Student: Which surface does this minibinder cover on its target, a carboxypeptidase regulatory-like domain-containing protein from Pirellulaceae?

Target: MTQKTYTSKRSAFLFSAIACLSTFSLGCSDAPSVGTVEGTVSLNGKPYDDAAVMFLDSTTGQAAGTDIGDGGQFALKDPIPTGTYNVYLAPRTVPMEEGSPEAVKIDESVPEKYWNETTTDIQAVVSEGENSVTIELMKS

Starting binder: MERYFRRYLEILDSFRPEKDEEAKEQMRREIERFMEGLRAQGLGEEESLRRFRAFLRALRSLYEDYYPAFRELFRRLLAQ

Here is the predicted structure of the unmutated complex.
Amino acid sequence: MTQKTYTSKRSAFLFSAIACLSTFSLGCSDAPSVGTVEGTVSLNGKPYDDAAVMFLDSTTGQAAGTDIGDGGQFALKDPIPTGTYNVYLAPRTVPMEEGSPEAVKIDESVPEKYWNETTTDIQAVVSEGENSVTIELMKS
Amino acid sequence: MERYFRRYLEILDSFRPEKDEEAKEQMRREIERFMEGLRAQGLGEEESLRRFRAFLRALRSLYEDYYPAFRELFRRLLAQ
Repeated sequence: MTQKTYTSKRSAFLFSAIACLSTFSLGCSDAPSVGTVEGTVSLNGKPYDDAAVMFLDSTTGQAAGTDIGDGGQFALKDPIPTGTYNVYLAPRTVPMEEGSPEAVKIDESVPEKYWNETTTDIQAVVSEGENSVTIELMKS
Repeated sequence: MERYFRRYLEILDSFRPEKDEEAKEQMRREIERFMEGLRAQGLGEEESLRRFRAFLRALRSLYEDYYPAFRELFRRLLAQ
């Protein structure tokens, strides 16, 4: 497990210039930084699942979304790049049942600001590794 | 409607799925709602399009597994 968080910094010798070389390697992340995202959505403290949750970082163009499942739980299908994402809602993409087209409307019980990336005030920070995000929607 | 969204709306209007017309109409409403939000922010063309393309990628991620016919639609939208 102690996989080498290792410490290029153990350039332990008199590597004046060479040691600087090693530390430069440490300063450059050479692998893409991604994180998995899972979490929960609630409305006024109660699990909420009548939507899809969307993550969008408008500065990098990275985006992902998924329908919210039972108990307000969700998990993005793929890891996404690390960064800060605006979090907002969209109508569910999976109809509850055939012949239920009206189920695709936005839920009026949720404040309208949460239904657009440009108006939401919810953000999530995605770090390397596993991220568990709690999304609290508050009725105004 | 901003003129730089016109090509996207033309692509949406020309897309006629054999099934899932209601899902397409829902998605169109979501797209139009997003466009209106961008206009309300007063962003310039470059910033608006950058955010809009990110939004389209999120929609693709959300829709295409359940609606395979929409994959070609998203290919055309994101090629703009």

Tutor: Its second and third helices lie across a patch of target strands and adjoining loops. All effects here come from modelled structures, and no experiment backs them.

Student: What happens when the binder takes p.Gly37Asp, p.Phe55Leu and p.Leu62Asn?

Tutor: It underperforms badly in silico, with no reliable placement. Leu62 originally rests against target Ala52, Met54, Thr66 and Thr93. Polar asparagine may suit that largely nonpolar patch poorly, but any of these swaps could be responsible.

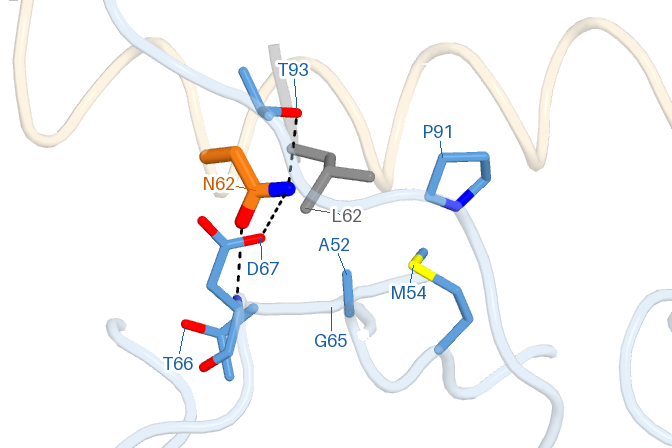
Binder p.Leu62Asn near target Ala52, Met54, Thr66 and Thr93, with the old side chain gray, the new orange and target residues blue. Throughout, dashed lines are the polar contacts of just the one model drawn; the description keeps to bonds found in a majority of the models.

Student: And p.Phe55Asn alone?

Tutor: This candidate far outperforms the start in silico and becomes the current lead. Phenylalanine leans on target Tyr88, whereas asparagine hydrogen-bonds to Tyr88 and Glu117 and touches Leu56. A compact amide seems to suit these polar partners.

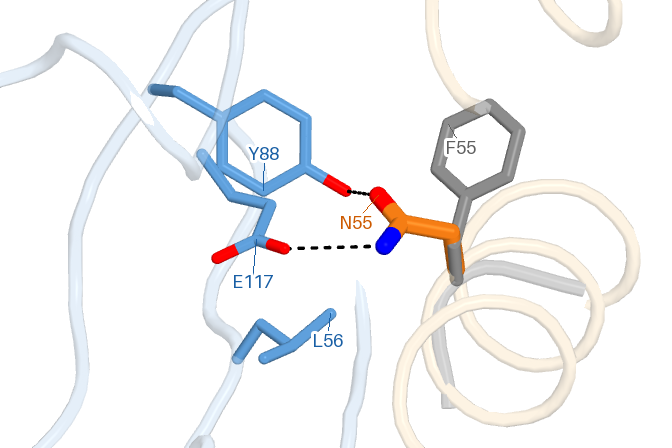
Binder p.Phe55Asn with target Leu56, Tyr88 and Glu117.

Student: How about p.Arg33Phe?

Tutor: It underperforms the current lead in silico. The ring meets target Trp115, but a backbone hydrogen bond to target Asn116 disappears, as does binder Asn55's bond to target Glu117. The new packing apparently cannot compensate.

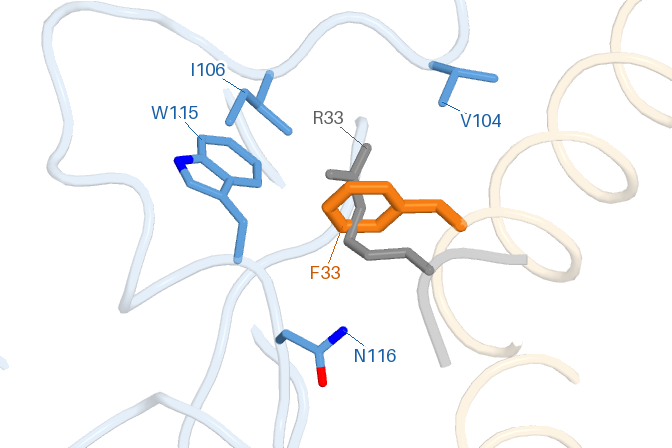
Binder p.Arg33Phe with target Trp115 and Asn116.

Student: What does p.Tyr67Trp do?

Tutor: In silico, it underperforms by a wide margin. This loop position trades target Thr93 for Val94 and Pro101, while binder Asn55 and Ser61 lose hydrogen bonds. The larger ring may unsettle the fit along the third helix.

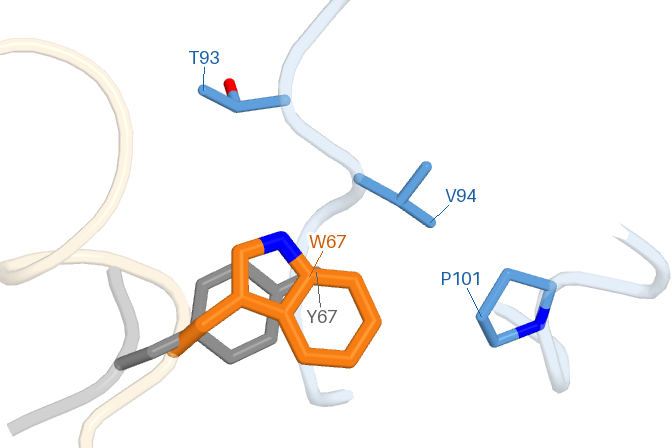
Binder p.Tyr67Trp with target Thr93, Val94 and Pro101.

Student: Take p.Gln26Phe, p.Glu47Ser and p.Asn55Met.

Tutor: The combination underperforms severely in silico, and no trustworthy complex emerges. Methionine cannot reproduce Asn55's hydrogen bonding, and phenylalanine adds bulk beside target Pro91, though their effects are inseparable.

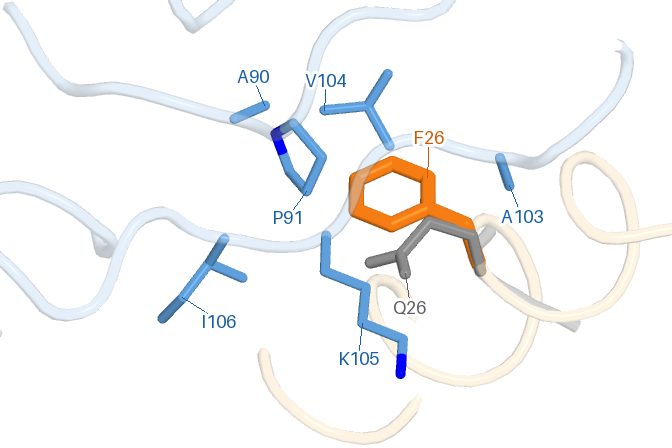
Binder p.Gln26Phe, overlaid on the earlier pose, near target Pro91 and Val104.

Student: And p.Glu47Phe?

Tutor: That underperforms in silico. Glutamate only grazes target Ser58, and phenylalanine finds no lasting partner. Binder Asn55 also loses its bond to target Glu117, so the cost may be indirect.

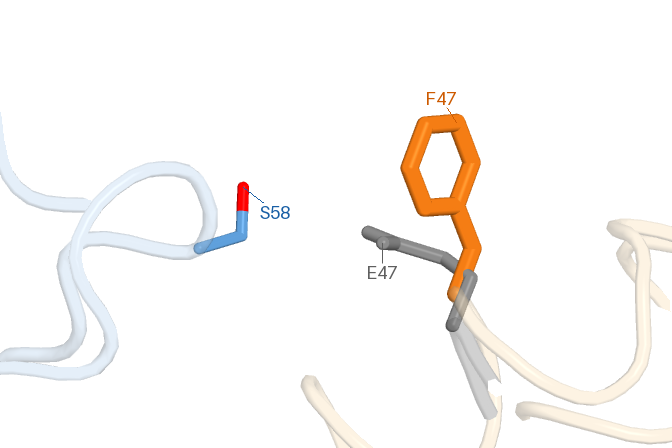
Binder p.Glu47Phe near target Ser58.

Student: What about p.Glu22Ala, p.Glu25Ala and p.Phe34Tyr?

Tutor: Together they strongly outperform in silico, giving a new current lead. Where Phe34 only brushes the target, tyrosine contacts Glu117 and Thr118 and hydrogen-bonds to Glu117, which binder Asn55 releases. Ala22 settles against target Pro101, while position 25 stays unengaged. The added hydroxyl is a plausible contributor, but the credit is shared.

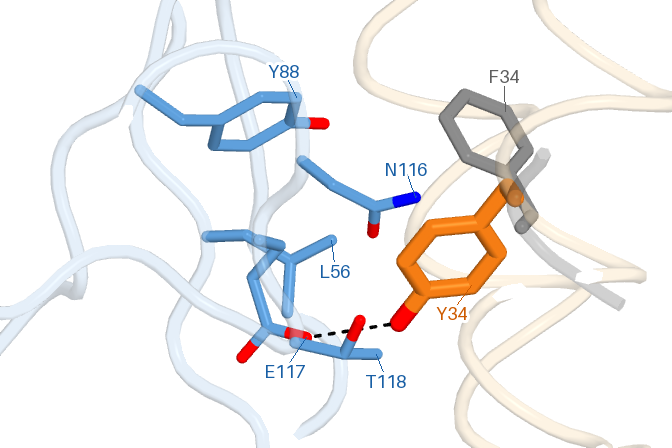
Binder p.Phe34Tyr with target Asn116, Glu117 and Thr118.

Student: How do p.Tyr34Trp and p.Tyr63Lys fare?

Tutor: They underperform heavily in silico, leaving the binder's position uncertain. They remove both the hydroxyl facing target Glu117 and the ring against target Thr93, and either loss could matter.

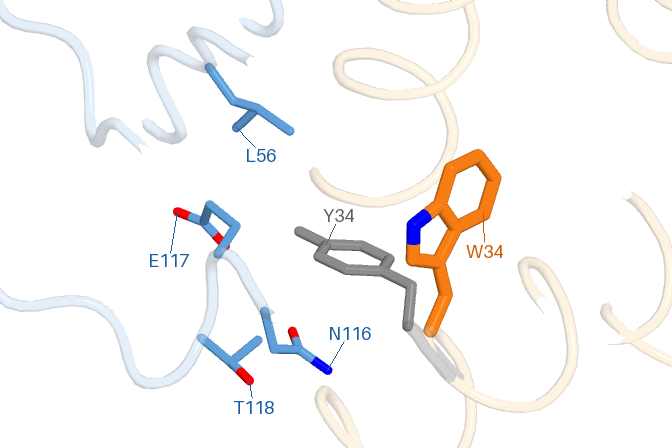
Binder p.Tyr34Trp, overlaid on the earlier pose, near target Glu117 and Thr118.

Student: And p.Asn55Tyr?

Tutor: The candidate greatly underperforms in silico. Packing replaces the hydrogen bond to target Tyr88. As with the original phenylalanine, a big ring seems less suitable here than a small amide.

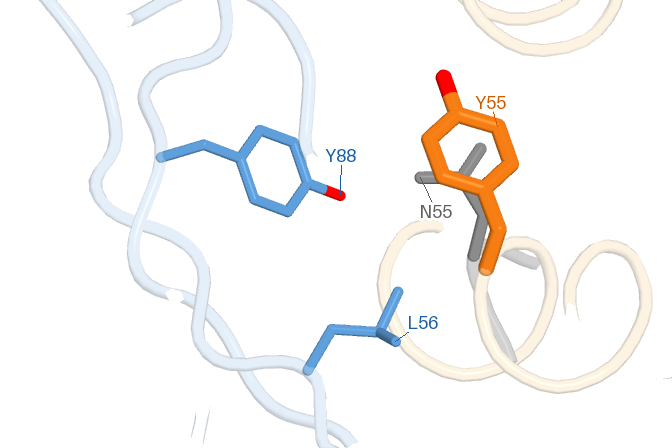
Binder p.Asn55Tyr with target Leu56 and Tyr88.

Student: Consider p.Ala22Arg, p.Leu59Trp and p.Leu62Phe.

Tutor: These underperform markedly in silico. Arg22 gains a salt bridge to target Glu102, Phe62 keeps leucine's partners, and Trp59 merely skims the surface. The binder shifts, losing hydrogen bonds to target Gly61, Arg92 and Asn116, perhaps to accommodate the rings.

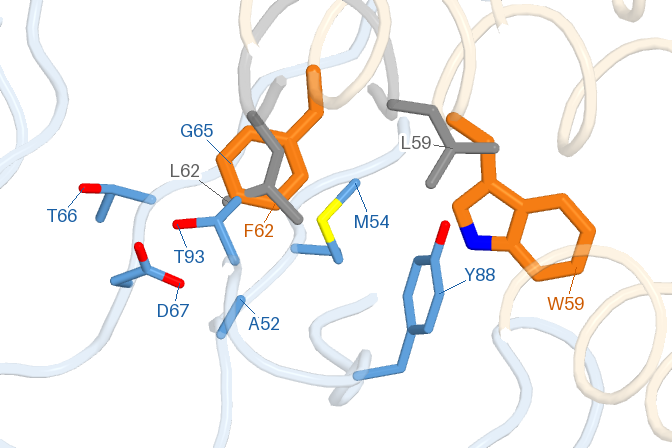
Binder p.Leu62Phe and p.Leu59Trp with target Ala52, Met54, Thr66 and Tyr88.

Student: What comes of p.Glu30Asn?

Tutor: It underperforms sharply in silico. Glutamate lies against target Pro91, which the shorter asparagine scarcely reaches, and binder Gln26 loses its hydrogen bond to the target's Arg92 backbone. Side-chain length may matter here.

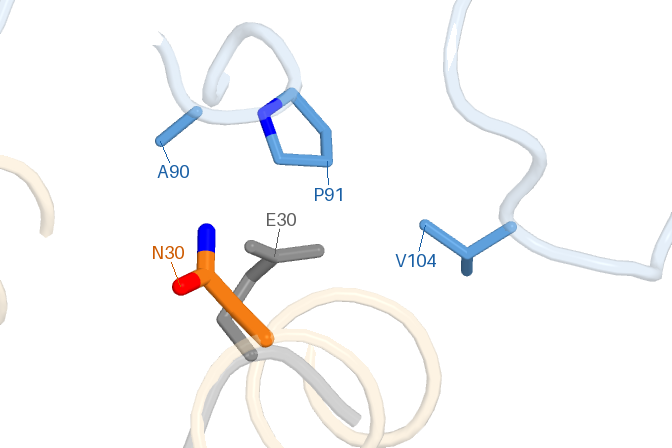
Binder p.Glu30Asn with target Ala90 and Pro91.

Student: How about p.Lys19Gly, p.Asp20Gln and p.Tyr34Phe?

Tutor: In silico, this set underperforms. The loop swaps give up contact with target Met96. Phe34 still touches target Glu117 but cannot hydrogen-bond to it, which is consistent with a useful hydroxyl without proving it.

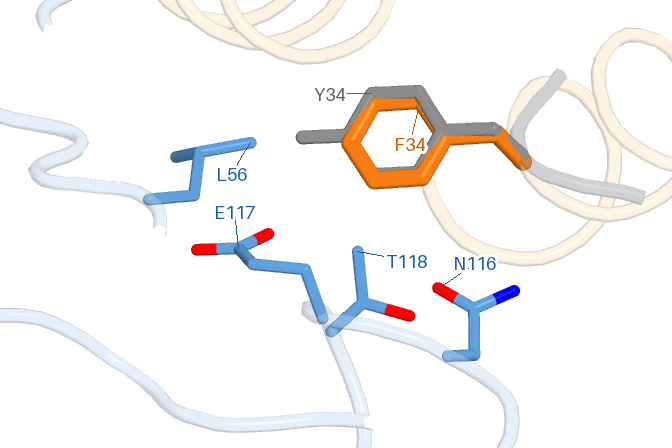
Binder p.Tyr34Phe with target Glu117 and Thr118.

Student: And p.Ala25Leu, p.Arg51Phe and p.Ala58His?

Tutor: They underperform drastically in silico, with no dependable arrangement. Phenylalanine cannot form Arg51's salt bridge to target Glu117, and histidine may crowd the target strands around Ala63. The cause remains open.

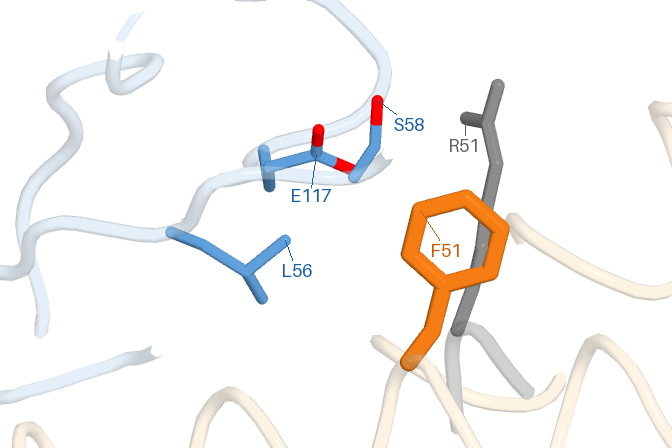
Binder p.Arg51Phe, overlaid on the earlier pose, near target Ser58 and Glu117.

Student: What of p.Tyr34Gln, p.Arg51Gln and p.Ala54Met?

Tutor: That candidate underperforms in silico. Binder Met54 adds contact with target Ser58, but Gln34 disengages and Gln51 offers target Glu117 a hydrogen bond in place of a salt bridge. Binder Asn55 also loses its bond to target Tyr88. These polar losses probably outweigh the extra packing.

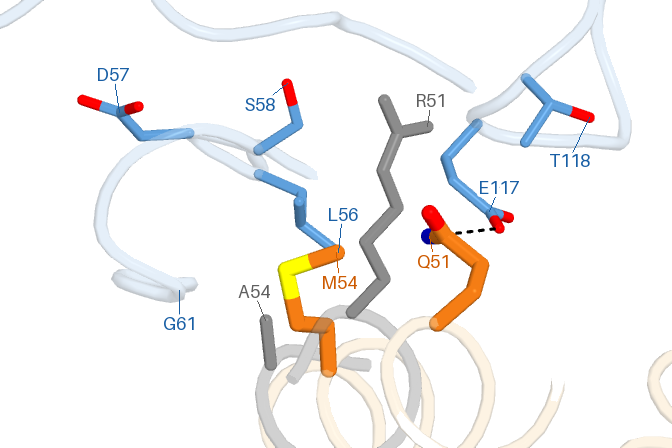
Binder p.Ala54Met and p.Arg51Gln with target Leu56, Ser58 and Glu117.

Student: Suppose we take p.Arg33Tyr and p.Gln41Gly.

Tutor: The pair underperforms substantially in silico. Tyr33 lacks the backbone hydrogen bond to target Asn116, echoing phenylalanine there, and Gly41 lets go of target Thr118. Both may loosen the second helix's hold.

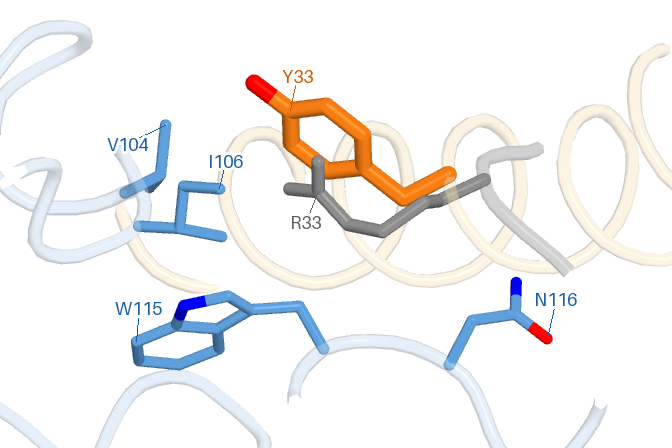
Binder p.Arg33Tyr with target Ile106 and Asn116.

Student: And p.Arg50His with p.Ala58Asp?

Tutor: In silico they underperform steeply, yielding no credible docking. Arg50 in the current lead hydrogen-bonds to the backbone of target Ser58 and Thr59, which histidine may not reach. Aspartate could also bury a charge near target Met54 and Ala63.

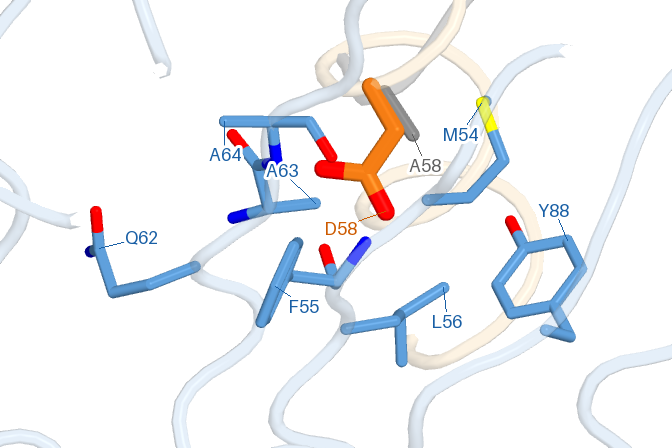
Binder p.Ala58Asp, overlaid on the earlier pose, near target Met54, Ala63 and Tyr88.

Student: How do p.Ala22Ile, p.Leu38Val and p.Tyr63Arg compare?

Tutor: They underperform in silico. Ile22 moves from target Pro101 to Gly99, and position 38 remains marginal. Arg63 trades packing on target Thr93 for a hydrogen bond to the Pro91 backbone. Several third-helix contacts fade, possibly offsetting that bond.

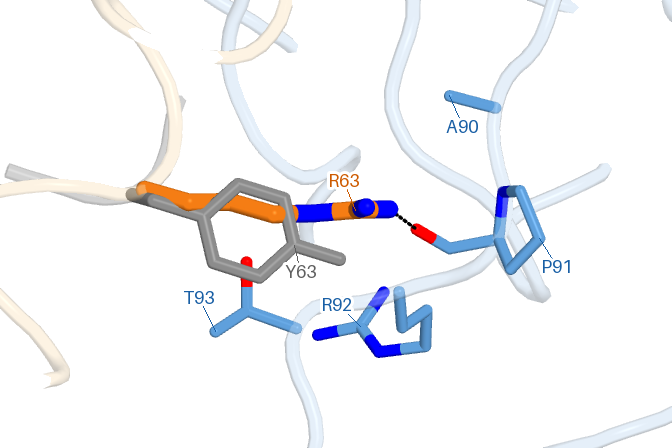
Binder p.Tyr63Arg with target Pro91 and Thr93.

Student: What about p.Lys19Gly with p.Gln41Lys?

Tutor: This pair outperforms in silico and becomes the current lead. Gly19 drops contact with target Met96, while Lys41 keeps glutamine's packing on target Thr118 and adds a hydrogen bond to its backbone. Binder Arg33, Leu38 and Leu59 gain packing too. Lysine's reach may help, though neither swap is isolated.

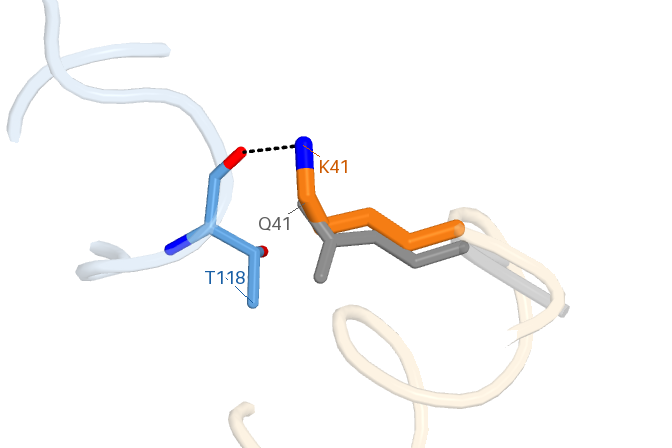
Binder p.Gln41Lys with target Thr118.

Student: And p.Gly37Gln, p.Lys41Gln and p.Arg51Lys?

Tutor: They underperform by a large margin in silico. Gln37 meets target Asn116 and Lys51 preserves the salt bridge to target Glu117, but Gln41 loses the bond to target Thr118. Binder Arg33 and Tyr34 also shed packing. These changes only partly explain so large a drop.

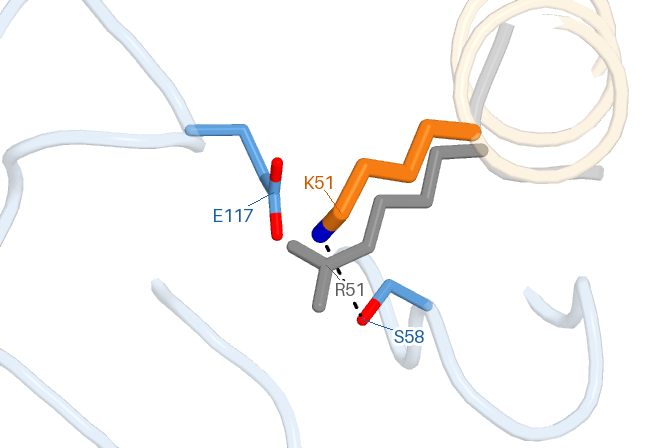
Binder p.Arg51Lys with target Ser58 and Glu117.

Student: Which design is best overall?

Tutor: The one carrying p.Lys19Gly, p.Glu22Ala, p.Glu25Ala, p.Phe34Tyr, p.Gln41Lys and p.Phe55Asn. It far outperforms the start in silico, with a confidently predicted interface.

Final binder: MERYFRRYLEILDSFRPEGDEAAKAQMRREIERYMEGLRAKGLGEEESLRRFRANLRALRSLYEDYYPAFRELFRRLLAQ

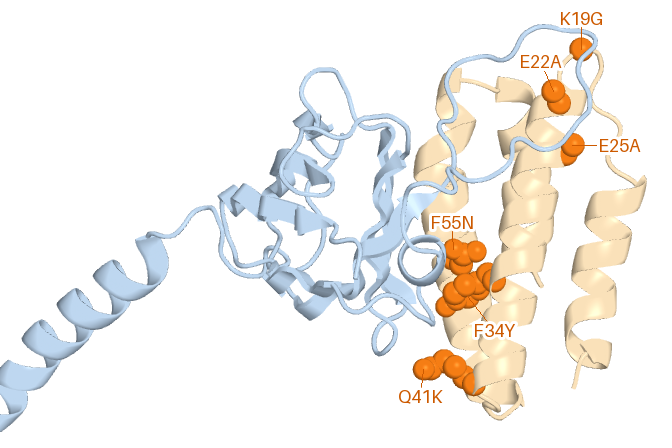
The final complex, with the target pale blue, the binder pale orange and side chains that differ from the start as orange spheres.

Student: So what does this target want from a binder?

Tutor: Single swaps give the clearest evidence. The predictions favor a small amide at binder position 55 facing target Tyr88, glutamate's reach at 30 beside target Pro91, arginine at 33 near target Trp115 and Asn116, and tyrosine over tryptophan at 67.

More tentatively, from combined swaps, they favor binder Tyr34 and Arg51 around target Glu117, Lys41 at target Thr118, and Tyr63 against target Thr93. On the target's strands, they favor leucine at binder position 62 and alanine at 58.

They disfavor aromatic rings at binder positions 33, 47 and 55, and probably bulk or charge at 58. Extra contacts tend not to pay when existing hydrogen bonds are lost.